Interviewer: The target is a WXG100 family type VII secretion target from Lachnospiraceae: MASENIKIDYKKVESDINSIKSSANDKIEVSGNNINQSASSILHDAEGDFAGAIRIQLKNDKTLCSSMSEMINELATAVSNVLQTFKQSDASMSKKMNKGKGKKK

The starting design is a 92-residue minibinder: MREEELERLFELLEERAESDDGDDRDAAERLAREYLRNLIQLFEDLEDIFKRIETLAPGDSRVREAERPVRGFLYSRLETQVEVGVELGRRS

Backbone model:
């Protein structure tokens, strides 16, 4: 039963996690800014309480996108912490198998 | 309340589209199309990101609990903006 080897490429997984964070920062945050800027540019000449309410809605959309990006970064960090635990467990298991060969018997 | 705000946005876009200034009409339609396109792209990017996170941590309830409210909001906003876009296209 020794060889249910879990071949996790931890360096690739950590790179994938960093790529996910970059995607959130470069895509989700930027989308929120683009949505807000495009609509604000067209509505810039509009006046009155109605235009003000629409500007508030667009600002809320931008804020929501920033919150989503932050949440994704925190989630990706939580996943990274779990994988660090697996990495430490793999190292401990390898040491036990080597000692078992030389000692158990 | 969200419906009232979206109806007001739609009325604003129609008023700008009904201006006899051709630039204002094109700008209102462009705003509606750009906003809708950006929402669709945002939805696709978020789905890709959550799919990638789920692949790295399959079955982790924190992933699904974070995704659920985001998906609910995006679907609601996208559906409303599609309705606005369809109405503007019908008037074209």
């Amino acid at each position: 039963m020794a060889s249910e080897n879990i071949k996790i490429d931890y360096k690739k997984v950590e790179s994938d996690i960093n790529s996910i964070k970059s995607s959130a920062n470069d895509k989700i945050e930027v989308s929120g800014n683009n949505i807000n800027q495009s609509a604000s540019s067209i509505l810039h000449d509009a006046e009155g309480d109605f235009a003000g309410a629409i500007r508030i809605q667009l600002k809320n959309d931008k804020t929501l996108c920033s919150s989503m990006s932050e949440m994704i970064n925190e989630l990706a960090t939580a996943v990274s912490n779990v994988l660090q635990t697996f990495k430490q467990s793999d190292a401990s298991m390898s040491k036990k198998m080597n000692k078992g060969k030389g000692k158990k018997k | 309340m969200r419906e009232e705000e979206l109806e007001r946005l739609f009325e604003l876009l129609e008023e700008r589209a009904e201006s006899d200034d051709g630039d204002d009409r094109d700008a209102a339609e462009r705003l509606a199309r750009e906003y809708l396109r950006n929402l669709i792209q945002l939805f696709e990017d978020l789905e890709d990101i959550f799919k990638r996170i789920e692949t790295l941590a399959p079955g982790d309830s924190r992933v699904r609990e974070a995704e659920r409210p985001v998906r609910g909001f995006l679907y609601s906003r996208l559906e409303t903006q599609v309705e606005v876009g369809v109405e503007l296209g019908r008037r074209s």

How does it sit?

Designer: Its second and third helices lie along the target's helices. Binder L42, L46, I49 and I53 cover a hydrophobic strip that includes target I20, I28, M68, I72 and L75. Binder R52 hydrogen-bonds to target S19 and S23, while binder Y35 and R77 both engage target D61. Every structure and binding outcome here is computed, not measured.

Interviewer: What does R77A/Q81N do?

Designer: That variant is predicted to bind worse. Binder R77 forms a salt bridge with target D61, which alanine cannot make, while position 81 has no steady contact either way. The lost charge pair is the likely cause, though the changes come together.

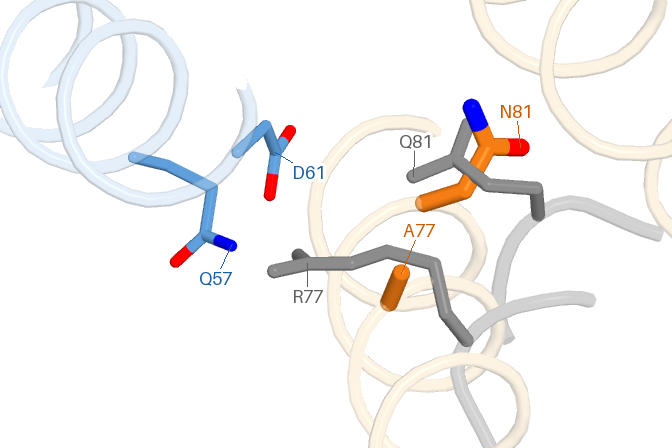
R77A/Q81N near target Q57 and D61, with old side chains in gray, new ones in orange and target residues in blue. Each close-up shows one of several predicted models, with close polar atoms joined by dashes; only those that persist from model to model count as bonds in the text.

Interviewer: And I53M?

Designer: By the model, it is less likely to bind. Methionine touches target I20 and L75 just as isoleucine does, but binder V63 loses L75. Perhaps the stiffer, branched isoleucine supports the surrounding packing better.

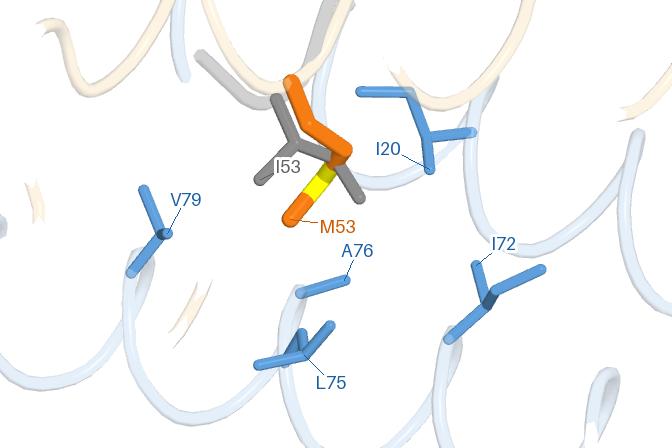
I53M among target I20, I72, L75 and V79.

Interviewer: How does N38L/L56M fare?

Designer: It is predicted to bind far worse. In the parent sequence, N38 rests against target I35, and L56 against target V13 and D16. The variant has no reliable placement on the target, so contacts cannot tell us which change matters.

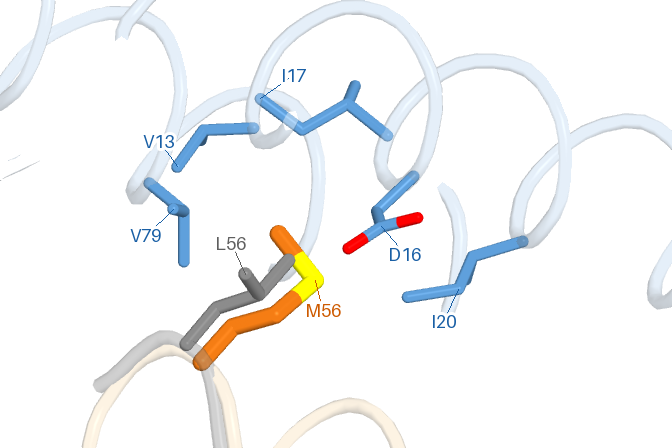
L56M near target V13, D16, I17 and I20.

Interviewer: What about E5L/L31V/F73Y?

Designer: The model makes it less likely to bind. Binder residue 31 trades target A39 for L43 while keeping I42, Y73 keeps the phenylalanine's contacts with target L64 and M68, and L5 only grazes the target. These small differences don't explain the decline.

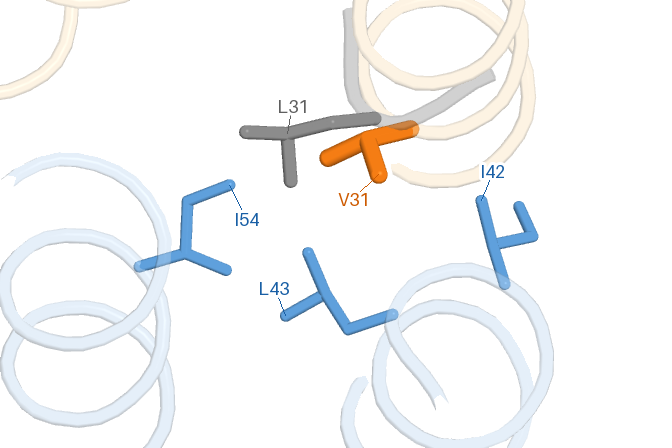
L31V near target I42, L43 and I54, with the old binder laid onto the new pose.

Interviewer: What happens with I49Y?

Designer: The variant is far less likely to bind, by the model, and finds no dependable pose. Binder I49 nestles among target S23, I28 and I72. I infer that a long ring with a polar tip does not fit there.

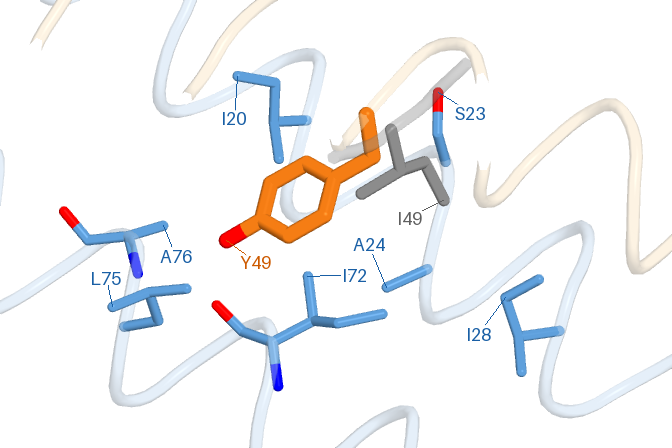
I49Y among target S23, I28 and I72, with the variant laid onto the earlier design's pose.

Interviewer: And N38F?

Designer: It is predicted to bind better and becomes the parent sequence. Asparagine reaches only target I35, whereas phenylalanine also reaches target S31 and C65, although binder L42 gives up S31. The broad ring probably fills space between the target's helices that the small amide leaves open.

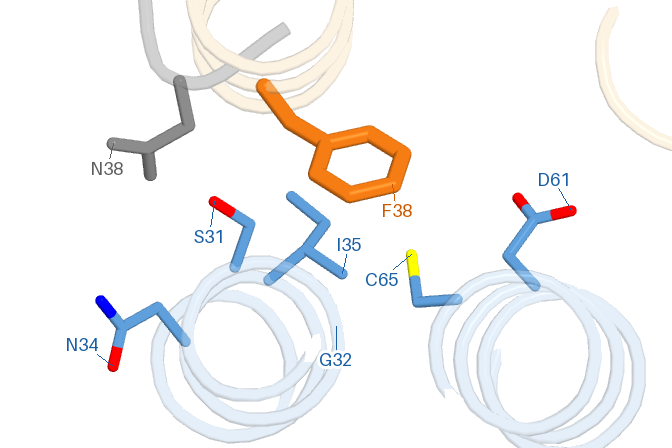
N38F beside target S31, I35 and C65.

Interviewer: What comes of L56F/V63T?

Designer: This pair is predicted to bind worse. Binder residue 56 keeps target V13 and D16 but swaps I17 for I20, and threonine at 63 only brushes target L75, where valine packs. Binder L46 also loses target M68. Either the bulkier ring or the added polarity could be responsible.

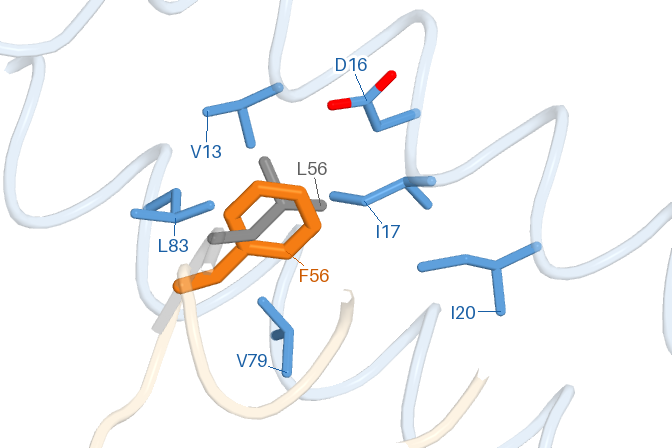
L56F near target V13, D16, I17 and I20.

Interviewer: Where does E5K/A27R/F38S land?

Designer: By the model, it is much less likely to bind. Binder R27 settles against target I42 and K5 hardly reaches the target, while serine at 38 keeps only target I35, losing S31 and C65. Removing the ring is the most plausible cause, though it isn't isolated.

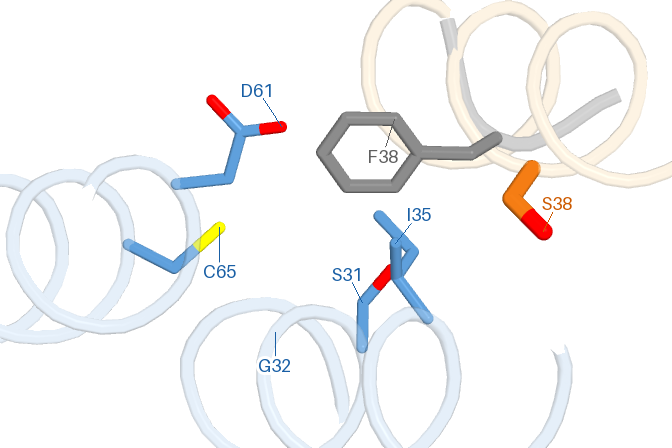
F38S near target S31, I35 and C65.

Interviewer: What about F38I/L46W?

Designer: That one is predicted to bind far worse. Isoleucine at 38 touches target N34 and I35 but misses S31 and C65. Tryptophan at 46 keeps target M68 and exchanges I28 for I72. The first may leave a gap and the second may crowd the strip.

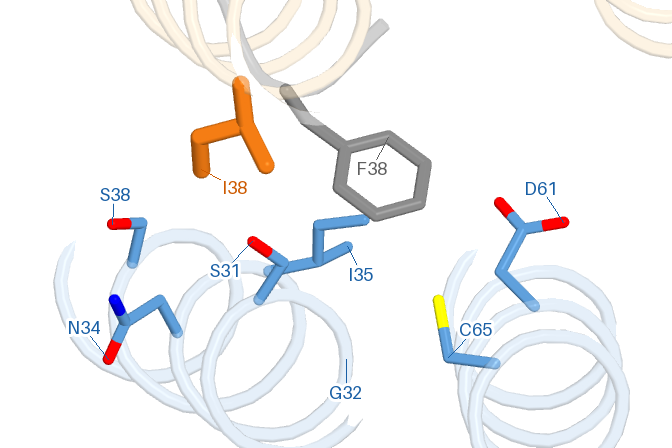
F38I near target S31, N34, I35 and C65.

Interviewer: How does A27L/V84S do?

Designer: It is more likely to bind, by the model, and both changes enter the parent sequence. Alanine at 27 scarcely meets target I42, while leucine packs against I42 and L43. Binder residue 84, previously without a steady contact, now hydrogen-bonds to target Q57. The pose shifts, and binder Y35 bonds to Q57 as well. Both new side chains suit their partners, so I can't credit either alone.

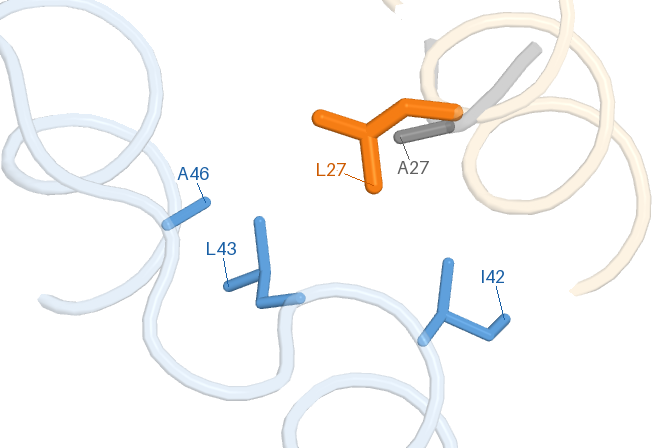
A27L beside target I42, L43 and A46.

Interviewer: And F38L/L78M?

Designer: The variant is predicted to bind much worse. Binder F38 now spans target S31, I35, D61 and C65, but leucine reaches only N34 and I35. Binder residue 78 also loses target L64 and M68. Both losses may count, yet the pattern at 38 suggests that hydrophobicity without the ring's shape is not enough.

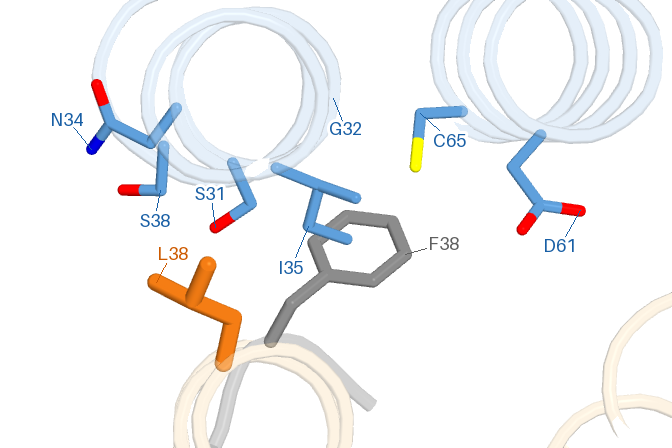
F38L near target S31, N34, I35, D61 and C65.

Interviewer: What does R52E/D60Q do?

Designer: It makes the design less likely to bind, by the model. Glutamate at 52 stays against target I20 but loses arginine's hydrogen bonds to S19 and S23. Binder residue 60 touches target F86 either way. The lost bonds or the reversed charge could matter, and so could D60Q.

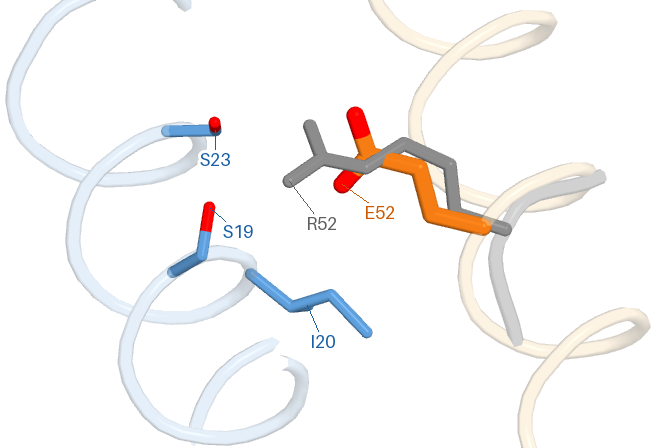
R52E beside target S19, I20 and S23.

Interviewer: How about L56V?

Designer: It is predicted to bind far worse. Leucine lies against target D16 and I17, and valine against V13 and D16. More distant contacts vanish too, including binder Y35's bond to target Q57. Valine is shorter and less suited to a helix, so it may unsettle how the whole helix sits.

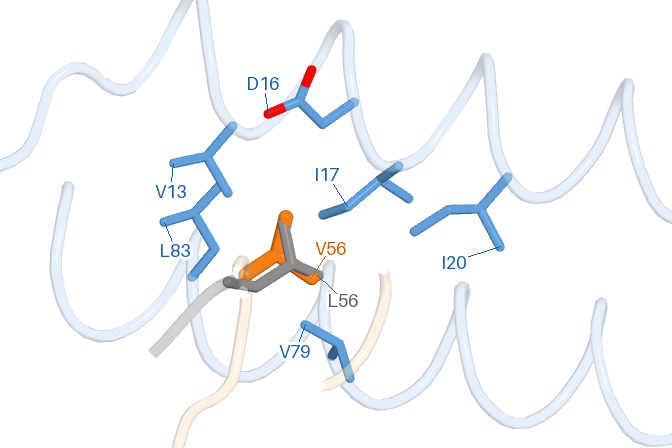
L56V near target V13, D16 and I17.

Interviewer: What happens with L31F/Y35E/P58A?

Designer: The variant is predicted to bind better, and all three changes carry forward. Binder residue 31 moves from target A39, I42 and L43 to I54, Q57 and L58, while binder L27 gains target F50, A51 and I54. Glutamate at 35 keeps the bond to target Q57 but loses tyrosine's bond to D61 and puts a like charge near it. Binder residue 58, in a loop, has no steady contact before or after. The wider hydrophobic packing may outweigh the repulsion, but no change is isolated.

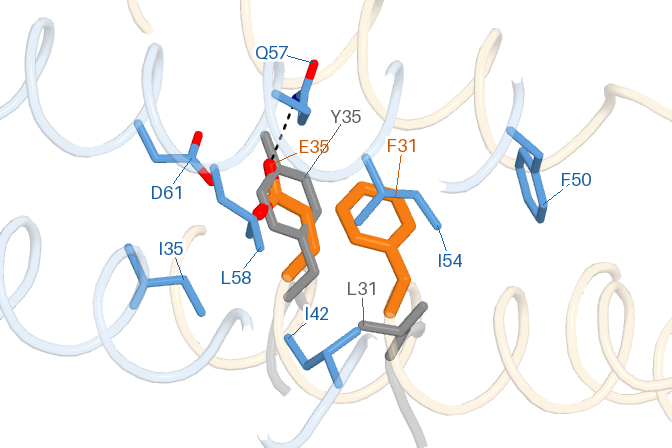
L31F/Y35E near target I54, Q57, L58 and D61.

Interviewer: And R52Q/V63A?

Designer: It is predicted to bind about as well, so the parent sequence stays. Glutamine at 52 keeps target I20 without the bonds to S19 and S23, and alanine at 63 keeps target V79 but loses V82. Those serine bonds therefore look dispensable. If position 52 contributes to the decline with R52E/D60Q, negative charge near target D16 is the likelier reason.

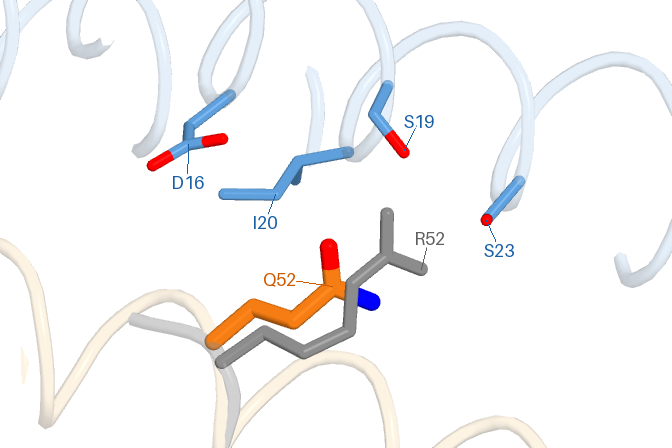
R52Q near target D16, S19, I20 and S23.

Interviewer: What about F50M/D60S/F73Y?

Designer: By the model, it is less likely to bind. Binder residue 50 skims target L75 either way, residue 73 keeps target M71, and S60 meets target F86 where aspartate grazes V82 and L83. Elsewhere, binder R30, D45 and L56 lose contact with target I42, I28 and L83, respectively. The local contacts offer no clear cause.

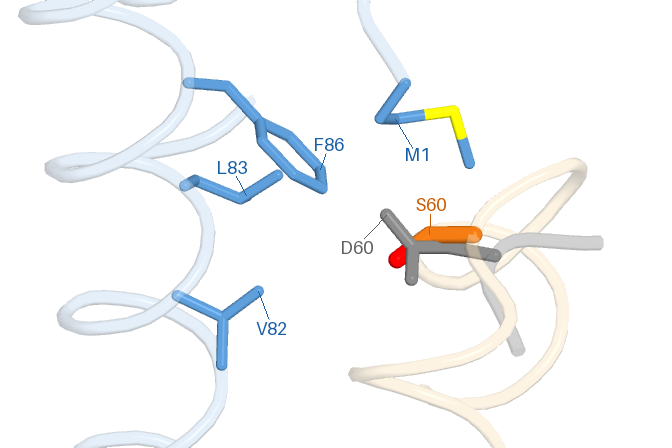
D60S near target V82, L83 and F86.

Interviewer: Which design is best overall?

Designer: The one carrying A27L/L31F/Y35E/N38F/P58A/V84S: MREEELERLFELLEERAESDDGDDRDLAERFAREELRFLIQLFEDLEDIFKRIETLAAGDSRVREAERPVRGFLYSRLETQVESGVELGRRS

It is predicted to bind far better than the start, with a confidently modelled interface.

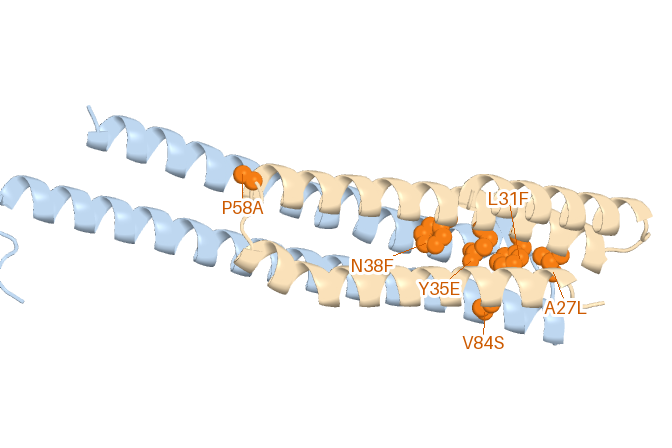
The final complex, with the target in pale blue, the binder in pale orange and side chains that differ from the start as orange spheres.

Interviewer: So what does this target want from a binder?

Designer: The predictions favor a long hydrophobic face with closely fitted side chains. The clearest preferences are phenylalanine at binder 38, against target S31, I35 and C65, isoleucine at 49 and 53, near target I72 and L75, and leucine at 56, by target V13 and I17. Binder L42 and L46 fill the middle against target M68.

At one end, the favored design has L27 and F31 covering the target patch around I42, F50, I54 and L58, while binder S84 and E35 hydrogen-bond to target Q57. These arrive in groups, so their individual worth is uncertain, especially for E35 beside the target's acidic D61. Binder 52 appears to accept arginine or glutamine.

The predictions argue against tyrosine at binder 49, methionine at 53 and valine at 56. From combined changes, they also warn against smaller side chains at 38 and, more tentatively, an acid at 52 or alanine at 77.